The target is a Streptomyces protein annotated as containing a bifunctional DNA primase/polymerase N-terminal domain; the sequence used may be just one domain. The site comprises strand residues Trp14, Ala15, Glu17, Tyr80 and Gly82, together with neighboring loops that include Thr12, Val13 and His79.

Target sequence: MVGLEWMPPPGTVWAVEAGEYWDAVRVDRSLGLLALKELGDSAGPVIQDPWGKILYFLVPPGSTRDWDVEHTVPCGPSHYVGVPPLEAEEHSLHWVIPPGRGRGCTRPADLRRELLCVIRPRAVVPGGPTGTRAHEGGSLERAH

The starting design is a helical minibinder of 67 residues: SIEKLQTYDLVYDTFMRLQESSISDKTKKKLFKELRKMQLDLKTADSKEIKKIRKEAEKIMDYVLAN

The predicted pose of the binder on its target:
């Protein structure tokens, strides 16, 4: 299996324009980690910026054209995303879930659903903890 | 080399600062093209070229911070 054209060599970080190989959805780390937990095995590659406290979910190219989830930033053509090398450690920009291993991008509908769940949790807690979970998240408006 | 890695970091930081700036989309497009070239050139740059790229990136960063 050959390396990805958009992956930086060890020790470097590249700015990569979204739109060709993938789009990305930028979200605050606290909300993103909650959504990631709910996605489980359905999650595709995820980048974390520990300084900015931001996650980037990689989604298929074109997926962010009409993206309307509050408190998130769609990253498509003309937008640059920082891409860490595969071996980057957690103190800097790094992969929470690296690309490869047959793992494709996160499906936009799944990501949208799980982000909306953590942003607008249900008033009534569901009975079973299996499969999809609705947590009482302190997901409040982030109008900044 | 340390200078090469530092120059990569400067180019990356300039990309990100430019993206978040209020600079016009037309000017951003031009400067992104220059920064992409710098990022690619660093892969094979010698010491002399690294210094040149660093100075060019510093000029772009100074412009971005001023606007």
């Amino acid at each position: 299996m050959v390396g990805l054209e958009w992956m930086p060599p060890p020790g470097t970080v590249w700015a990569v324009e979204a739109g060709e190989y993938w789009d990305a959805v930028r979200v605050d780390r606290s909300l993103g980690l909650l959504a990631l937990k709910e996605l489980g095995d359905s999650a595709g590659p995820v980048i974390q910026d520990p300084w900015g406290k931001i996650l980037y979910f990689l989604v298929p190219p074109g997926s962010t054209r009409d993206w309307d989830v509050e408190h998130t930033v769609p990253c498509g053509p003309s937008h640059y995303v920082g891409v860490p090398p595969l071996e980057a450690e957690e103190h800097s920009l790094h992969w929470v879930i690296p690309p490869g291993r047959g793992r494709g991008c996160t499906r936009p509908a799944d990501l949208r659903r799980e982000l909306l769940c953590v942003i607008r949790p249900r008033a009534v807690v569901p009975g079973g903890p299996t499969g999809t979970r609705a947590h009482e998240g302190g997901s409040l408006e982030r109008a900044h | 080399s340390i200078e090469k890695l530092q120059t990569y970091d400067l180019v990356y930081d300039t990309f990100m600062r430019l993206q978040e700036s209020s600079i016009s989309d037309k000017t951003k497009k031009k400067l992104f093209k220059e920064l992409r070239k710098m990022q690619l050139d660093l892969k094979t740059a010698d010491s002399k070229e690294i210094k040149k790229i660093r100075k060019e990136a510093e000029k772009i960063m100074d412009y971005v911070l001023a606007n």

All structures and effects on binding come from computational prediction, not measurement. Each design modifies the best design so far, and swaps carry forward only where stated.

## Design 1

With p.Lys43Ile, predicted affinity falls. Both side chains rest against target Trp14 from helix 2. Elsewhere, binder Met16 loses its packing with target Ala15 and Tyr80, and binder Arg36 its hydrogen bond to Tyr80, so the cost may be indirect.

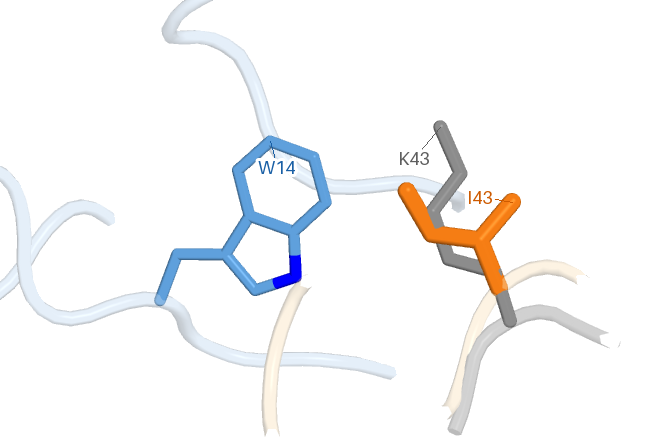
The p.Lys43Ile swap beside target Trp14, with the old side chain gray, the new one orange and the target blue. Here and below, any dashes link polar atoms that lie close in one sampled model; only those that persist from model to model count as bonds in the text.

## Design 2

The pair p.Phe15Tyr/p.Gln19Leu gives a far poorer predicted binder, which cannot be placed reliably. In the starting binder's helix 1, Phe15 contacts target Ala15 and Tyr80, while Gln19 hydrogen-bonds to the Tyr80 backbone. Leucine's side chain cannot make that bond, although the added tyrosine hydroxyl could also be responsible.

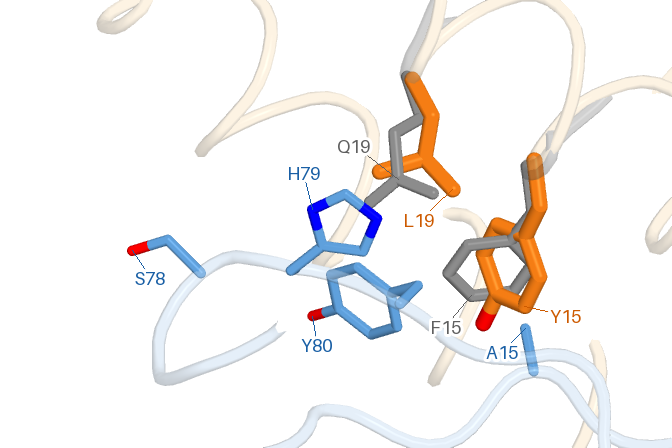
The p.Phe15Tyr/p.Gln19Leu variant laid onto the earlier pose, with target Ala15, His79 and Tyr80.

## Design 3

Predicted affinity rises with p.Leu40Arg/p.Ser47Ala, and both swaps carry forward. Neither binder position, in helices 2 and 3 respectively, touches the target consistently before or after, so contacts do not explain the gain.

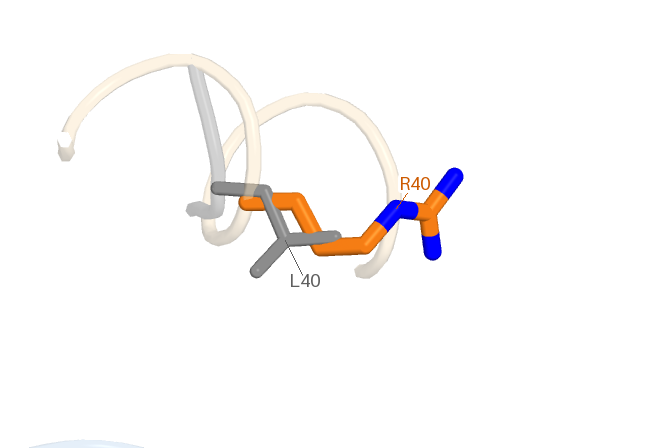
The p.Leu40Arg swap, with no target residue close enough to draw.

## Design 4

The swap p.Arg36Glu is predicted to be tolerated, with no clear change, and is not kept. Like arginine, glutamate reaches from helix 2 to pack against and hydrogen-bond with target Tyr80. These preserved contacts may matter more than its nearness to the similarly charged target Glu17.

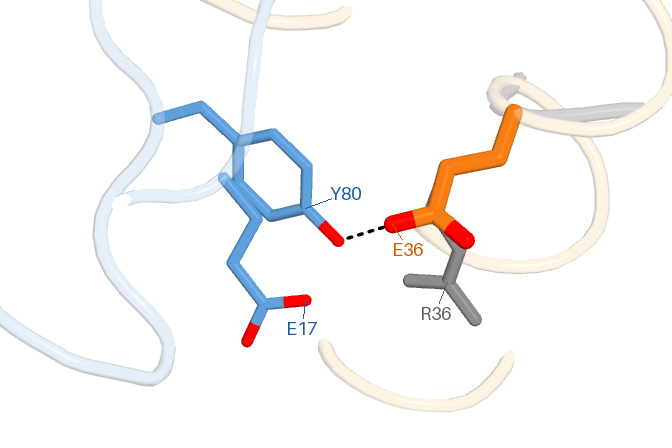
The p.Arg36Glu swap with target Glu17 and Tyr80.

## Design 5

Computed binding stays about level with p.Phe15Met, which is set aside. Flexible, nonpolar methionine appears to substitute for the ring against target Ala15 and Tyr80, although binder Met16 loses its contact with that alanine.

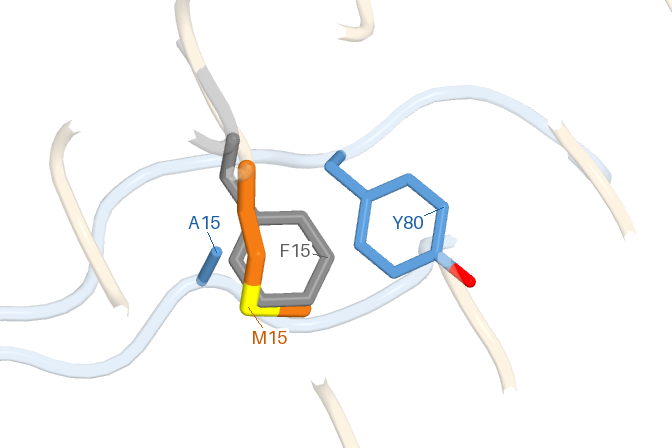
The p.Phe15Met swap with target Ala15 and Tyr80.

## Design 6

Combining p.Tyr8Ser/p.Arg36Glu/p.Lys43Ile yields a better predicted binder, now the best design so far. In helix 1, position 8 gives up packing against target Thr12 and Trp14 and only grazes Thr12 and Val13. Binder Glu36 and Ile43 retain their predecessors' partners, while binder Arg40 now lies against target Trp14 and hydrogen-bonds to the target's Glu5 backbone. Removing tyrosine may permit this rearrangement, but no swap can be credited alone.

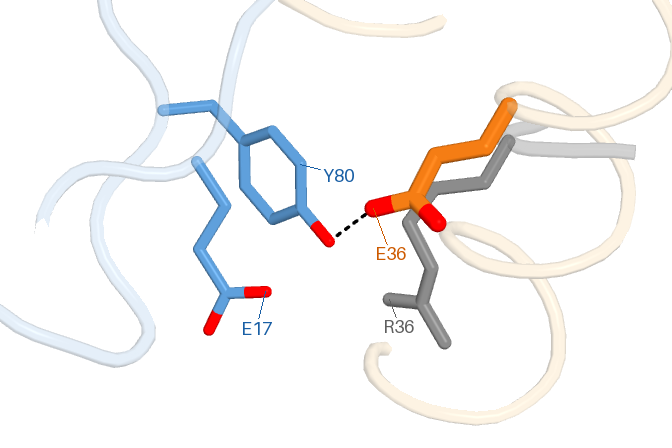
The p.Arg36Glu swap near target Glu17 and Tyr80.

## Design 7

Predicted affinity decreases with p.Ile43His. Histidine meets target Pro9 instead of Trp14, suggesting that the loop contact is a poor replacement for nonpolar packing against the indole ring.

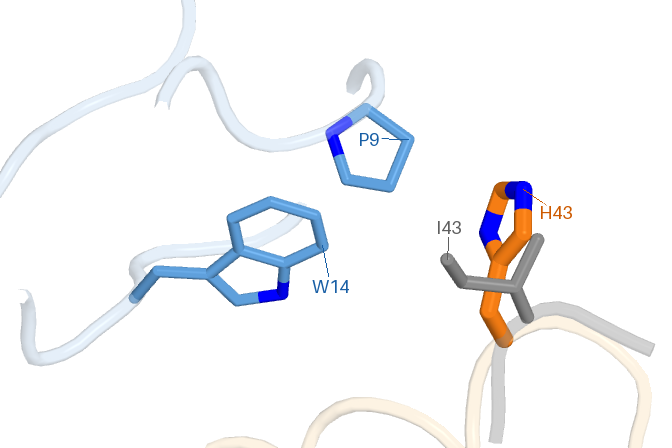
The p.Ile43His swap with target Pro9 and Trp14.

## Design 8

Together, p.Asp9Pro/p.Ile43Lys are predicted to be damaging. Lysine still reaches target Trp14, and binder position 9 has no lasting target contact in either form. Proline, lacking a backbone amide hydrogen, may disturb helix 1, but its effect is not isolated.

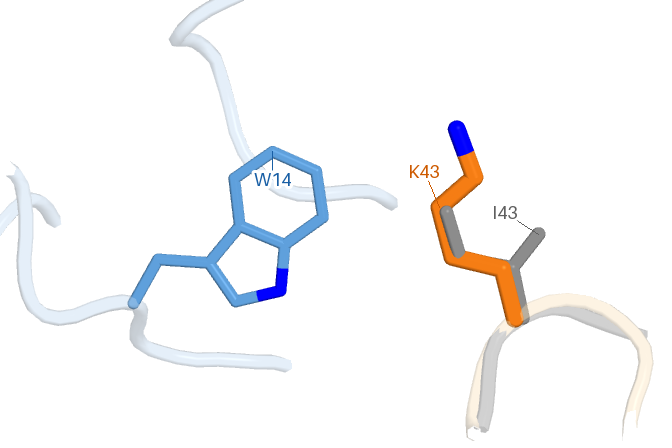
The p.Ile43Lys swap beside target Trp14.

## Design 9

Computed binding goes down with p.Phe32Leu. This helix 2 position still touches target Tyr80, and binder Gln39 even adds packing against target Ala15. An aromatic ring may cover the tyrosine better than the smaller leucine does.

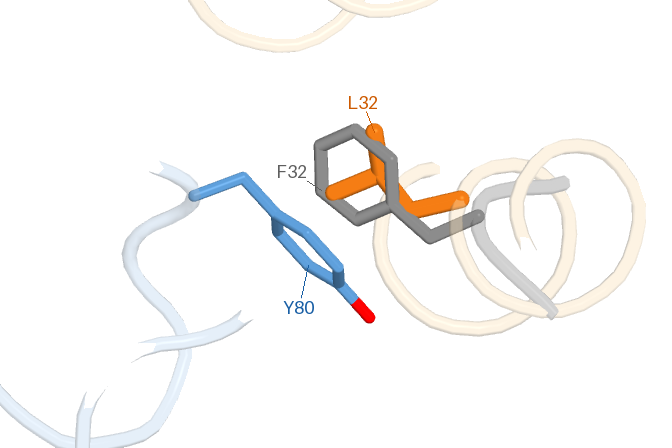
The p.Phe32Leu swap beside target Tyr80.

## Design 10

With p.Ser8Asn/p.Gln39Val, predicted affinity falls sharply, and the binder's placement becomes uncertain. Gln39 in helix 2 normally lies against target Trp14 and hydrogen-bonds to the target's Ala15 backbone. Valine's inability to supply that bond is a plausible cause, though asparagine may contribute.

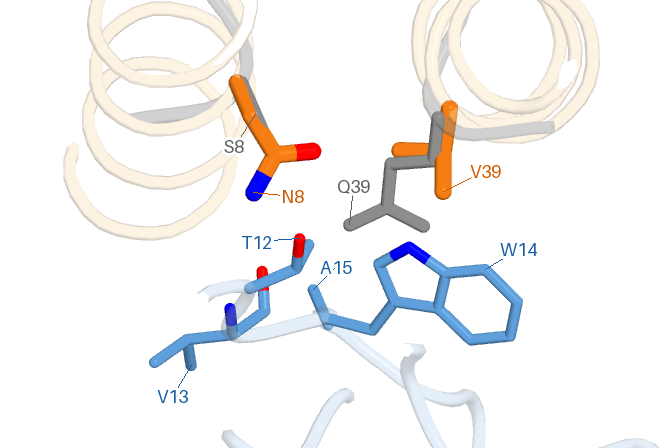
The p.Ser8Asn/p.Gln39Val variant laid onto the earlier pose, with target Thr12 through Ala15.

## Design 11

The swap p.Tyr12Phe leaves predicted affinity essentially unchanged and is not adopted. From helix 1, either ring contacts target Val13, Trp14, Ala15 and Gly82, suggesting that the hydroxyl adds little.

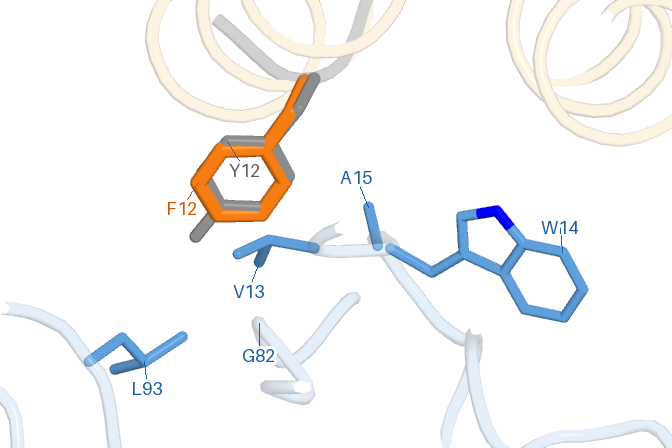
The p.Tyr12Phe swap with target Val13, Trp14, Ala15 and Gly82.

## Design 12

A much poorer predicted binder results from p.Ser8Gln/p.Phe32Ser. Binder position 8 remains marginal, brushing target Gly11 and Thr12. Binder Ser32 still meets target Tyr80 but offers little nonpolar surface. That fits the decline with leucine there, although the two swaps are not separated.

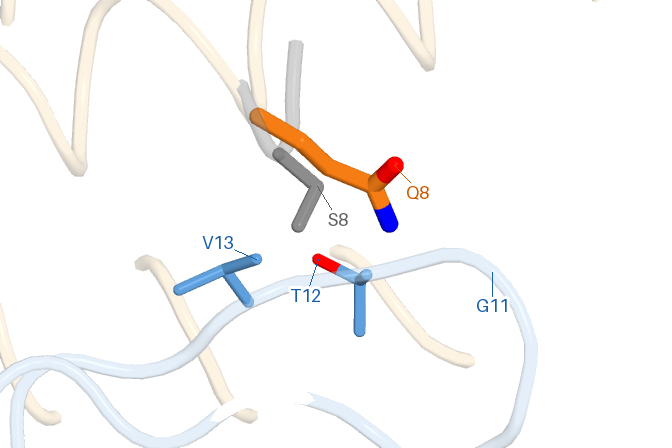
The p.Ser8Gln swap with target Gly11, Thr12 and Val13.

## Design 13

Predicted affinity decreases steeply with p.Gln19Tyr. Tyrosine lies against target His79 and Tyr80, but the hydrogen bond to the Tyr80 backbone disappears. That loss appears to outweigh new packing by binder Leu5 and Ser8 against target Gly11 and Thr12, respectively.

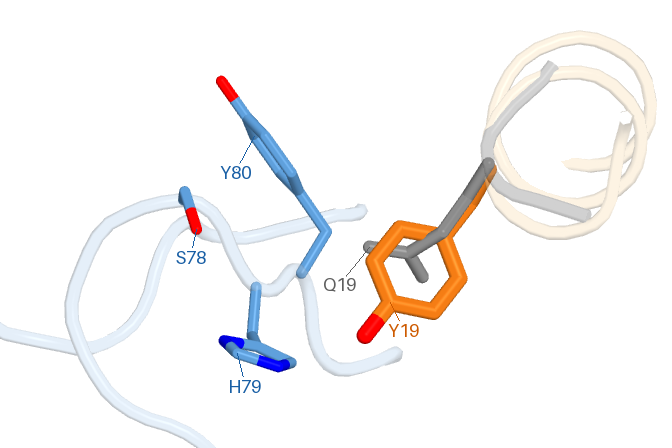
The p.Gln19Tyr swap with target Ser78, His79 and Tyr80.

## Design 14

The swap p.Ser8Val is predicted to be severely damaging. Valine settles against target Thr12, which serine only skims, so the contacts offer no clear explanation. Its beta-branched shape may suit the helix poorly.

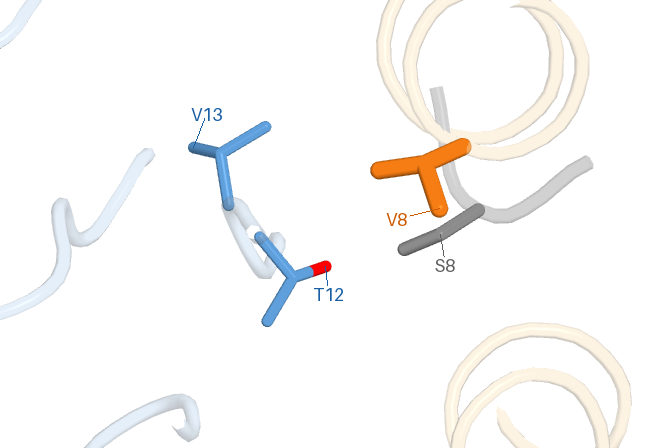
The p.Ser8Val swap with target Thr12 and Val13.

## Design 15

Computed binding goes down greatly with p.Gln39Arg, and no reliable bound arrangement emerges. Arginine can donate hydrogen bonds, but this longer, charged side chain probably cannot reproduce glutamine's fit against target Trp14 and the Ala15 backbone.

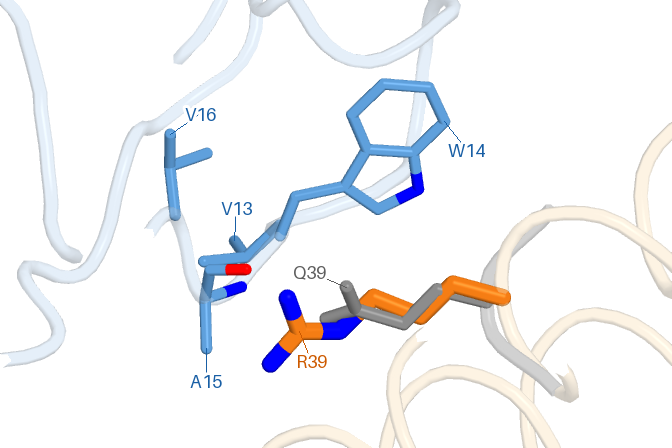
The p.Gln39Arg variant laid onto the earlier pose, with target Val13 through Val16.

## Design 16

For p.Tyr12Leu/p.Gln19Arg/p.Arg40Leu, predicted affinity falls a long way. Binder Leu12 keeps target Val13 and Ala15 but loses Trp14 and Gly82. Binder Arg19 preserves the backbone bond to target Tyr80 yet brings positive charge near target Arg26. Binder Leu40 loses target Glu5 and Trp14. Any of these could contribute, despite a new hydrogen bond from binder Ser8 to the target's Val13 backbone.

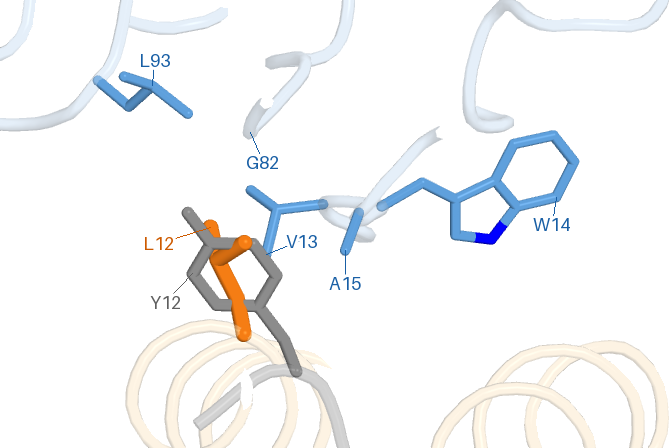
The p.Tyr12Leu swap with target Val13, Trp14, Ala15 and Gly82.

## Design 17

With p.Phe15Met, predicted affinity increases, and the swap is kept. Methionine contacts target Ala15 and Tyr80 as phenylalanine does, so contacts leave the gain unexplained. The same swap is neutral in design 5, suggesting that its value depends on the changes from design 6.

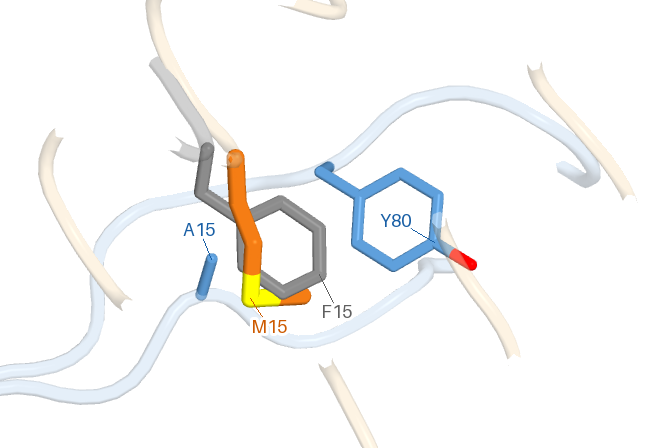
The p.Phe15Met swap near target Ala15 and Tyr80.

## Design 18

The pair p.Tyr12His/p.Ile43Arg makes a poorer predicted binder. Histidine retains target Val13, Trp14 and Ala15 but loses Gly82, while arginine still touches Trp14. Either the smaller, more polar ring or the added charge could be responsible.

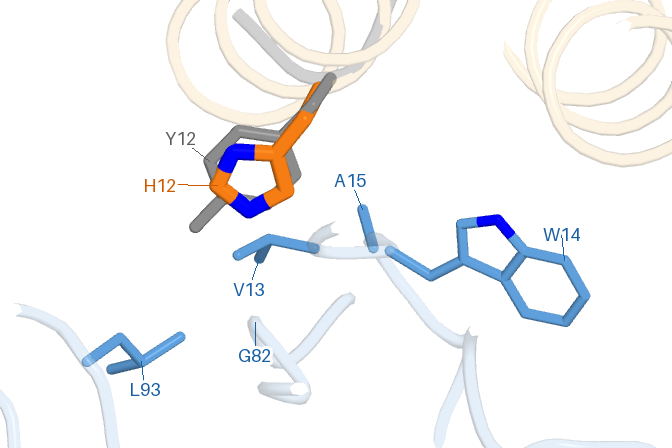
The p.Tyr12His swap with target Val13, Trp14, Ala15 and Gly82.

## Final design

Design 17 is the best overall and a far better predicted binder than the start, with a confidently modelled interface. It carries p.Tyr8Ser/p.Phe15Met/p.Arg36Glu/p.Leu40Arg/p.Lys43Ile/p.Ser47Ala.

Final sequence: SIEKLQTSDLVYDTMMRLQESSISDKTKKKLFKELEKMQRDLITADAKEIKKIRKEAEKIMDYVLAN

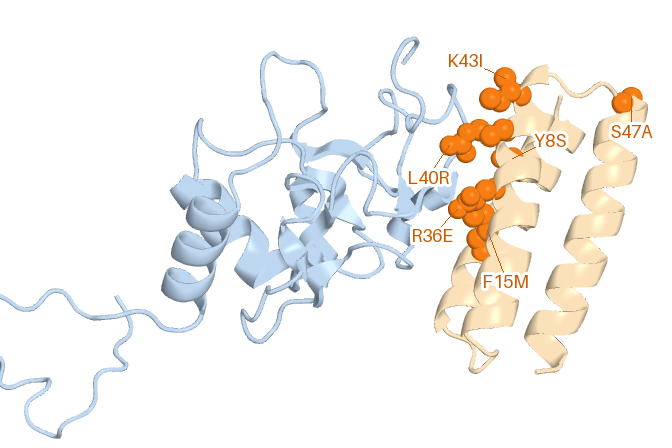
The final complex, with the target pale blue, the binder pale orange and side chains that differ from the start as orange spheres.

The predictions favor a binder that covers target Trp14 and Tyr80 and hydrogen-bonds to the nearby backbone. Glutamines at binder positions 19 and 39 supply those bonds. Around target Trp14, the preferred binder residues are tyrosine or phenylalanine at 12, arginine at 40 and, in the final context, isoleucine at 43. Around target Tyr80, they are phenylalanine at 32, a nonpolar residue at 15 (ultimately methionine) and a hydrogen-bonding partner at 36, where either charge is tolerated.

The predictions argue against replacing either glutamine, shrinking the ring at 32, or introducing valine at 8 or histidine at 43. Smaller side chains at 12 and proline within helix 1 also look unfavorable, though that evidence comes only from combined swaps.